The target is a DUF3775 domain-containing protein from Rhodobacterales.

Target sequence: MDIGADQVGEVILLAREMVEQFTGAEEQFDGLLEGMNEDELADLVALVWVGRGDFEAEEFEDARRTAMEQATIPTNEYLKGVDHLAEHLEAGLDAMGISPSDAEDSALEG

Starting binder sequence: MEEAIRELEDLLRELRADGDLLQIMFEVAMVLQKNRVPLTEEERRRWEAIDPRDPSDIEKLIAFMEAVIARLRQ

Here is the predicted structure of the unmutated complex.
Amino acid sequence: MDIGADQVGEVILLAREMVEQFTGAEEQFDGLLEGMNEDELADLVALVWVGRGDFEAEEFEDARRTAMEQATIPTNEYLKGVDHLAEHLEAGLDAMGISPSDAEDSALEG
Amino acid sequence: MEEAIRELEDLLRELRADGDLLQIMFEVAMVLQKNRVPLTEEERRRWEAIDPRDPSDIEKLIAFMEAVIARLRQ
Repeated sequence: MDIGADQVGEVILLAREMVEQFTGAEEQFDGLLEGMNEDELADLVALVWVGRGDFEAEEFEDARRTAMEQATIPTNEYLKGVDHLAEHLEAGLDAMGISPSDAEDSALEG
Repeated sequence: MEEAIRELEDLLRELRADGDLLQIMFEVAMVLQKNRVPLTEEERRRWEAIDPRDPSDIEKLIAFMEAVIARLRQ
């Protein structure tokens, strides 16, 4: 997994802010993802799919490769259409053995 | 394959109702991979011809999904 746990934590926090309709949250989310490379973006999508149960944690590399093959599709637009994005990312981190609360705490301190 | 057909049919229903082409294309790719559905050479070419940024290509995605579902039901 190329994306850092703190980067995923930032995405989770912004996803919650978008649900709460905080001013500027969508622009900050788009800007955060714009700064990520293709590998990091594919990791986010794969985490969502693992968190939803579409792939097992052991299948993470298959999930990220599938997302990578769709790299011409804007990942930020896809993720904004995913219901319960924050919860799915948290579940994906859990499945991969990464504490979601630690990731979110790291993002707040960074 | 029964699960793949069901999932593809659900996505097709969503796409026809008010689905976003970009959103549904990602979901279709995921469904095909997680269910290990290989595409024929023709199906792969049709998939690659769909431009997710062109809303009029929704008809191409619909036709693609119907063709895959029909093949899986044989």

Every structure and outcome described here is a computer prediction, and none is a measurement.

## Histidine at 26

In the binder's second helix, F26 rests against the target's W49, Q70, I73 and Y78. What does F26H, a smaller and more polar ring, do here?

The variant is predicted to bind worse, so the starting design remains the parent sequence. No reliable binding arrangement emerges, perhaps because histidine suits these largely hydrophobic neighbours poorly.

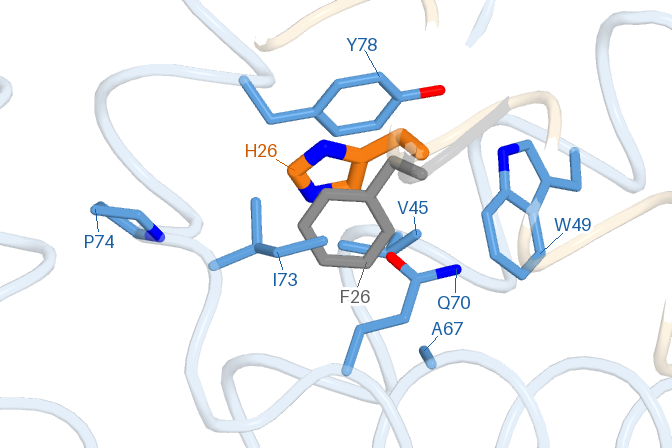
F26H is shown near target W49, Q70, I73 and Y78, with the old side chain gray, the new one orange and target residues blue. These views use one predicted model apiece and draw its polar contacts as dashes; the text follows the consensus of the predictions, so the two can differ.

## Tyrosine at 27

On the same helix, E27 forms a salt bridge with target R52 and lies against target Y78, to which it hydrogen bonds. How does E27Y fare?

It comes out behind in the prediction, with its placement uncertain. Tyrosine can hydrogen bond, but its lack of a negative charge to pair with R52 probably counts against it.

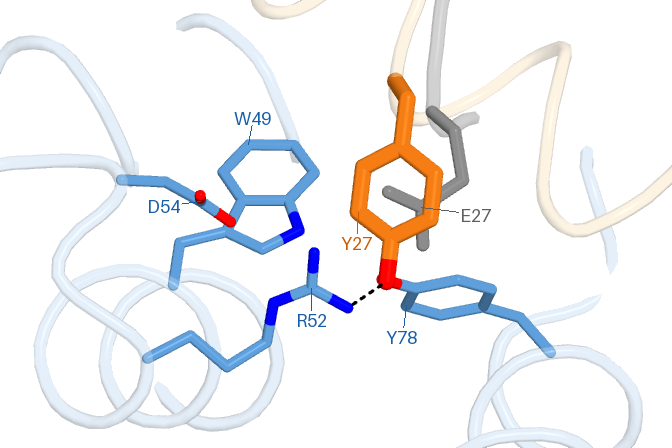
E27Y is shown with target W49, R52, D54 and Y78.

## Isoleucine at 27

What if E27I puts a branched hydrocarbon where the glutamate meets target R52 and Y78?

This variant is expected to be a far weaker binder, and it cannot be placed reliably. Isoleucine offers neither charge nor side-chain hydrogen bonding, which likely leaves those target groups without a partner.

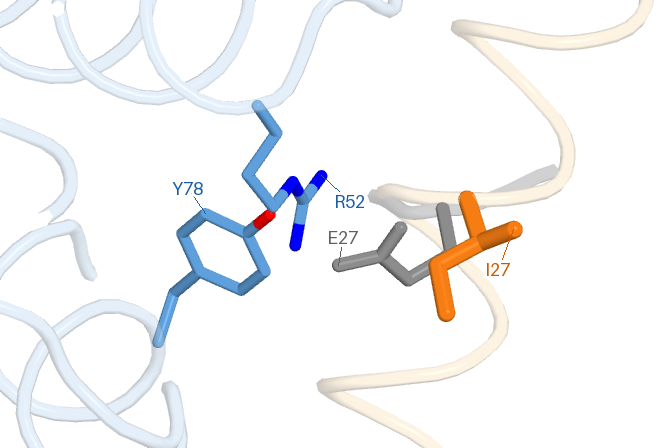
E27I appears beside target R52 and Y78.

## Leucine at 53

R53, in a binder loop, only grazes target T72 and P74. Does R53L make a difference?

Predicted binding is about the same, and the parent sequence stays. L53 settles against target P74 and binder F26 gains contact with target V45, but the added packing brings no clear benefit.

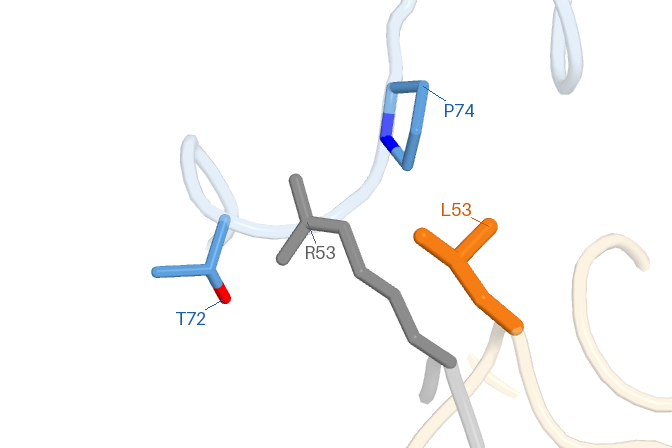
R53L is drawn with target T72 and P74.

## Arginine at 23

Q23, in the binder's second helix, lies against target Y78 and G81. What follows from Q23R?

The prediction is roughly level, so glutamine stays. Arginine keeps those neighbours and hydrogen bonds to the backbone of G81, while binder K34 loses its packing and salt bridge with target D54. The gain and loss may cancel.

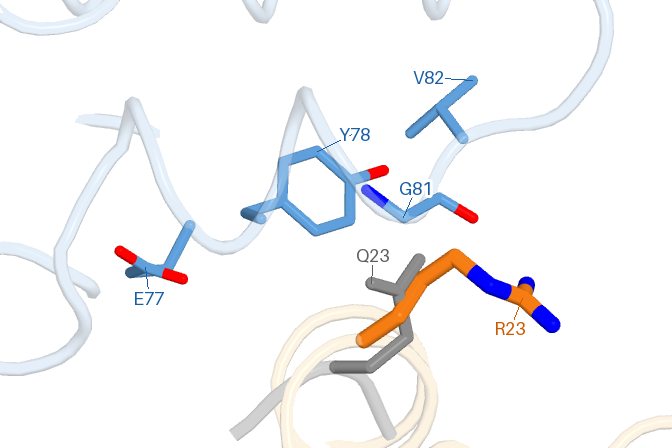
Q23R is shown among target E77, Y78, G81 and V82.

## Isoleucine at 52

The binder's loop residue P52 touches target I73. How does P52I compare with the parent sequence?

It is expected to bind about equally well and is not adopted. Isoleucine reaches target P74 as well as I73, again suggesting that extra packing from this loop matters little.

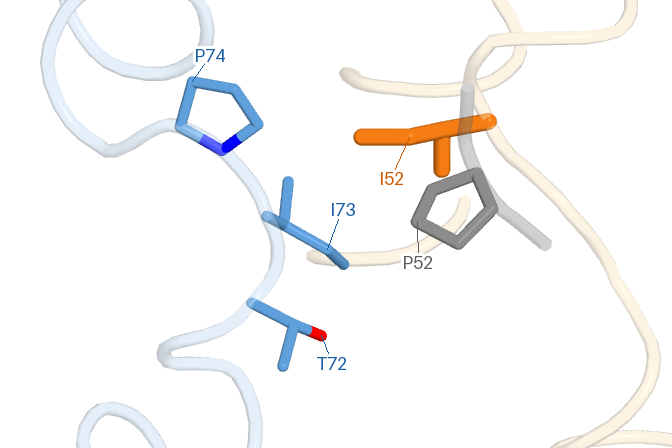
P52I appears with target T72, I73 and P74.

## Positions 25, 47 and 53

Binder M25, in the second helix, brushes target I73. Binder W47, in the third, skims target Q70, as binder R53 does target T72 and P74. What do M25F, W47Y and R53I achieve together?

They leave predicted binding essentially unchanged, and none is kept. F25 now rests on I73 and I53 on P74, while Y47 still hardly reaches Q70. Binder E7 no longer sits near the like charge of target D54, but binder L22 loses contact with target P74 and Y78, possibly offsetting the gains.

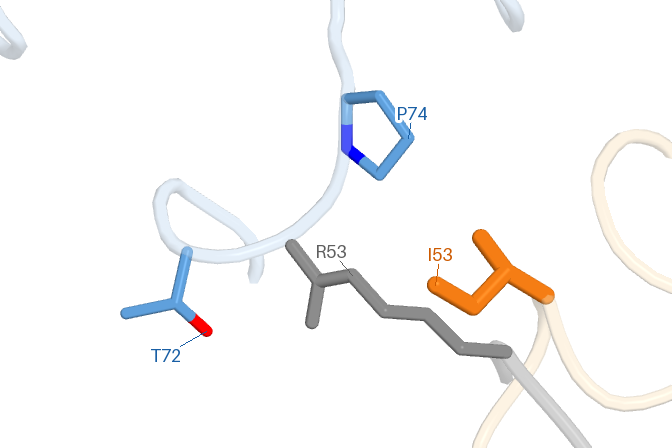
R53I is shown with target T72 and P74.

## Methionine at 26

F26M puts a flexible, sulfur-containing chain where the binder's ring meets target W49, Q70, I73 and Y78. Which way does the prediction move?

The variant comes out far ahead and becomes the parent sequence. Methionine keeps the same neighbours, while binder M25 now sits against target I73, and binder W47 gains packing and a hydrogen bond with target Q70. Unlike histidine, methionine keeps the site nonpolar, and its flexibility plausibly lets the surrounding residues fit more closely.

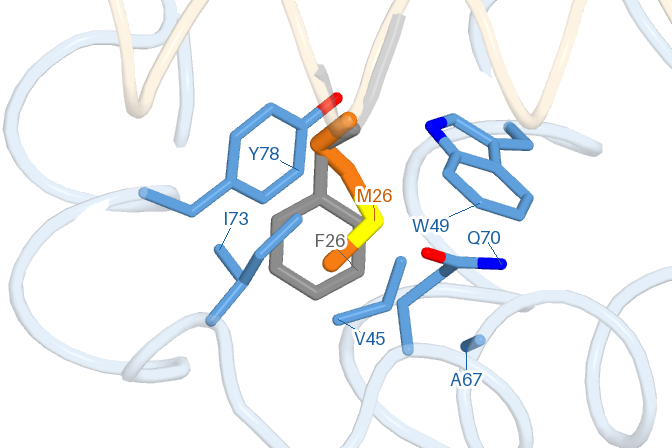
F26M is drawn among target V45, W49, A67, Q70, I73 and Y78.

## Tryptophan at 27

With M26 in place, binder E27 still pairs with target R52 and hydrogen bonds to target Y78. What does E27W bring?

A much weaker binder is expected. Tryptophan leans on target R52 and D54, but the salt bridge and the contacts with Y78 are gone. A broad ring apparently cannot substitute for glutamate's polar interactions.

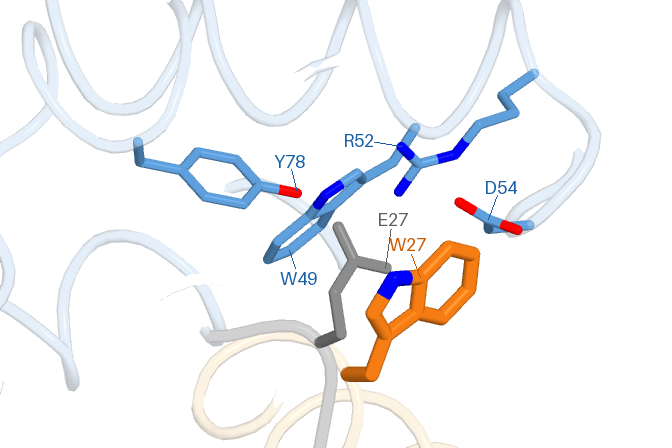
E27W appears with target W49, R52, D54 and Y78.

## Positions 23, 27 and 30

Binder Q23 touches target Y78 and G81, hydrogen bonding to the latter's backbone. Along the same helix, E27 engages target R52 and Y78, and M30 covers target W49, D54 and F55. How do Q23E, E27I and M30E fare together?

They fall far behind in the prediction, with no dependable placement. E27I removes the partner of R52, and M30E would put a negative charge beside aromatic rings and the acidic D54. Either could hurt, though this variant cannot separate the effects.

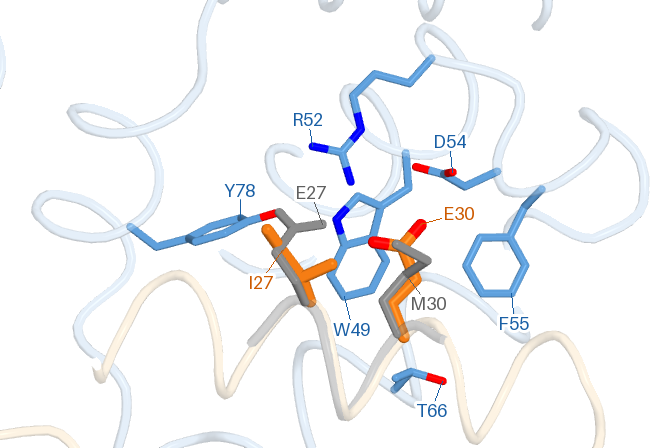
M30E and E27I are laid onto the parent sequence's pose, near target W49, R52, D54, F55 and Y78.

## Tyrosine at 30

What happens when M30Y alone offers an aromatic ring to the methionine's neighbours, target W49, D54 and F55?

Binding is predicted to be far worse. With no trustworthy arrangement to inspect, one can only infer that a rigid ring with a polar tip fits poorly where methionine can bend.

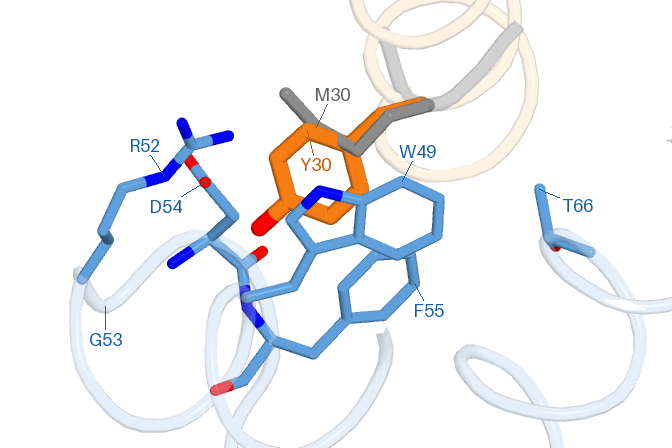
M30Y is overlaid on the parent sequence's pose, near target W49, D54 and F55.

## Positions 25, 29 and 30

In the binder's second helix, M25 contacts target I73, A29 meets target Q70, and M30 lies against target W49, D54 and F55. What is the effect of M25L, A29P and M30W?

This combination is expected to bind much more weakly, and its position on the target is unresolved. Proline may disrupt the helix and tryptophan may crowd its site, but no single replacement can be blamed.

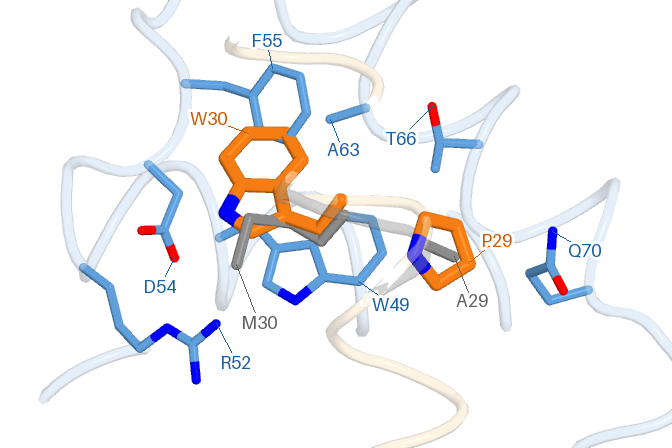
M30W and A29P are laid onto the parent sequence's pose, with target W49, D54, F55 and Q70.

## Threonine at 26

Binder M26 nestles among target W49, Q70, I73 and Y78. How does M26T compare?

It trails the parent sequence by a wide margin in the prediction. Threonine retains only Y78. Further along, binder Q33 loses target F55, and binder K34 loses its packing and salt bridge with target D54. A short, polar side chain seems unable to fill this site.

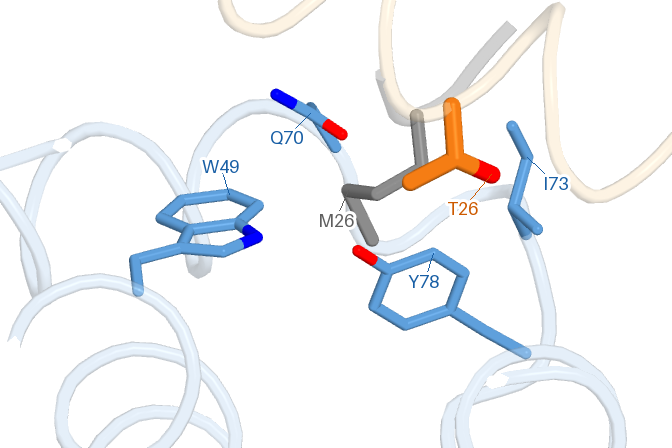
M26T is shown with target W49, Q70, I73 and Y78.

## Positions 33, 34 and 36

Late in the binder's second helix, Q33 touches target F55 and T66, while K34 rests on target F55 and D54, forming a salt bridge with the latter. In the following loop, R36 pairs with target D62. What do Q33N, K34Y and R36K do?

The variant is predicted to bind far worse. N33 keeps only T66, Y34 keeps only F55, and K36 makes no lasting contact. The lost salt bridges are a plausible cause, although their share is not isolated.

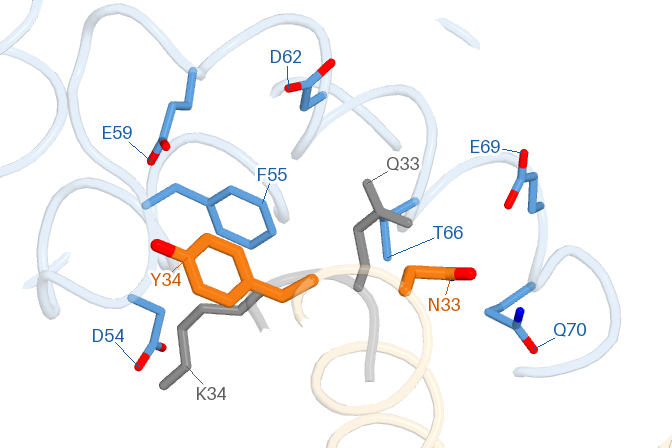
Q33N and K34Y appear near target D54, F55, D62 and T66.

## Alanine at 33

Q33A trims the binder side chain touching target F55 and T66 to a methyl group. Where does that leave the design?

It is expected to be a stronger binder, and A33 joins M26 in the parent sequence. Alanine retains only the T66 contact, so the contacts do not explain the gain. Its preference for helices, or the smaller cost of holding a short side chain still, may help.

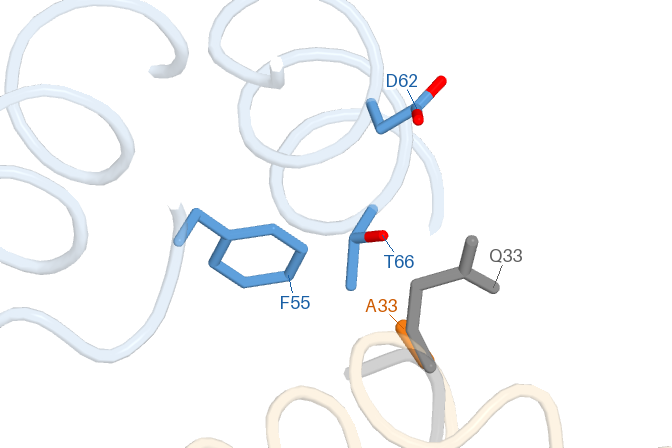
Q33A is drawn with target F55, D62 and T66.

## Positions 22, 27 and 29

Early in the binder's second helix, L22 contacts target I73, P74, E77 and Y78. Binder E27 engages target R52 and Y78, and binder A29 meets target Q70. What comes of L22E, E27I and A29R?

The prediction puts this variant far behind, and the binder sits differently. E22 has no stable partner, and I27 just grazes target L108. R29 lies against target E17 and F22, with a salt bridge to E17 and a hydrogen bond to target Q28. Together, the replacements probably spoil the original fit, and the new contacts do not compensate.

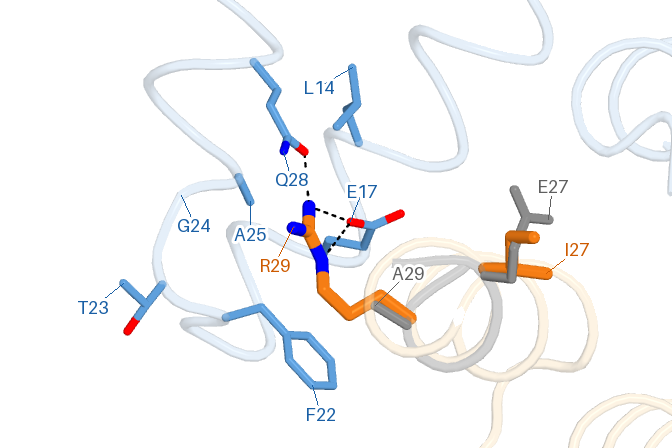
A29R and E27I are shown with the old binder laid onto the new pose, near target E17, F22 and Q28.

## Positions 1, 18 and 22

Neither M1, at the binder's tip, nor D18, in its first helix, touches the target steadily, whereas binder L22 meets target I73, P74, E77 and Y78. How do M1P, D18T and L22I fare?

The variant is predicted to bind better, and all its replacements are kept. I22 holds P74, E77 and Y78 but gives up I73. Binder Q23 loses a hydrogen bond to the backbone of E77, and binder P52 loses touch with target T72. These contacts do not account for the improvement, and no replacement can take individual credit.

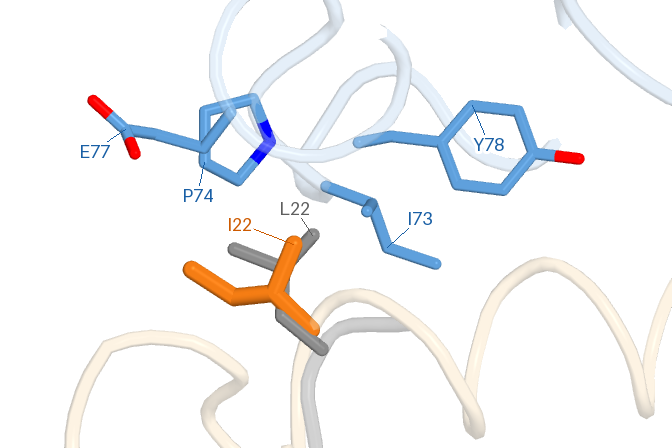
L22I appears with target I73, P74, E77 and Y78.

## What the target asks of a binder

The best design carries M1P, D18T, L22I, F26M and Q33A. Its interface is modelled with confidence, and it is expected to be a far stronger binder than the starting design.

Final sequence: PEEAIRELEDLLRELRATGDLIQIMMEVAMVLAKNRVPLTEEERRRWEAIDPRDPSDIEKLIAFMEAVIARLRQ

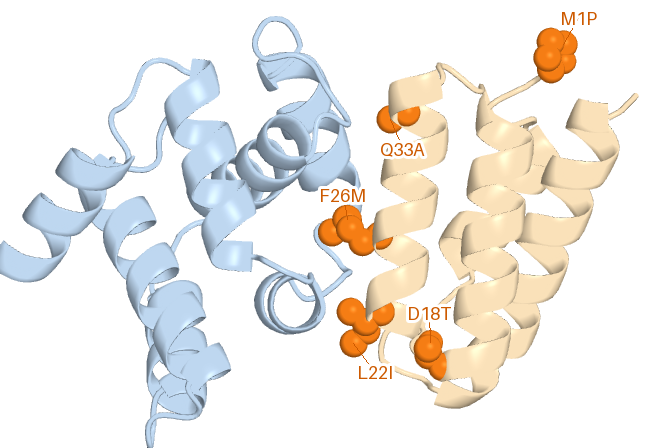
The whole final complex is shown with the target pale blue, the binder pale orange and side chains that differ from the start as orange spheres.

The predictions favor an interface carried by the binder's second helix. Position 26 does best with flexible, nonpolar methionine against target W49, Q70, I73 and Y78, supported by binder M25 and W47. Glutamate is preferred at 27, pairing with target R52 and Y78, and methionine at 30, beside target W49 and F55. Small alanine suits 33. Evidence from combined replacements points, less firmly, to a branched hydrophobic residue at 22 and to keeping binder K34 and R36 opposite target D54 and D62.

The predictions disfavor histidine or threonine at 26, aromatic or hydrocarbon side chains at 27, and tyrosine at 30. Glutamate at 22 or 30, tryptophan at 30, and proline or arginine at 29 are also suspect, though seen only in combinations. Extra hydrophobic contact from binder loop positions 52 and 53 offers little predicted return.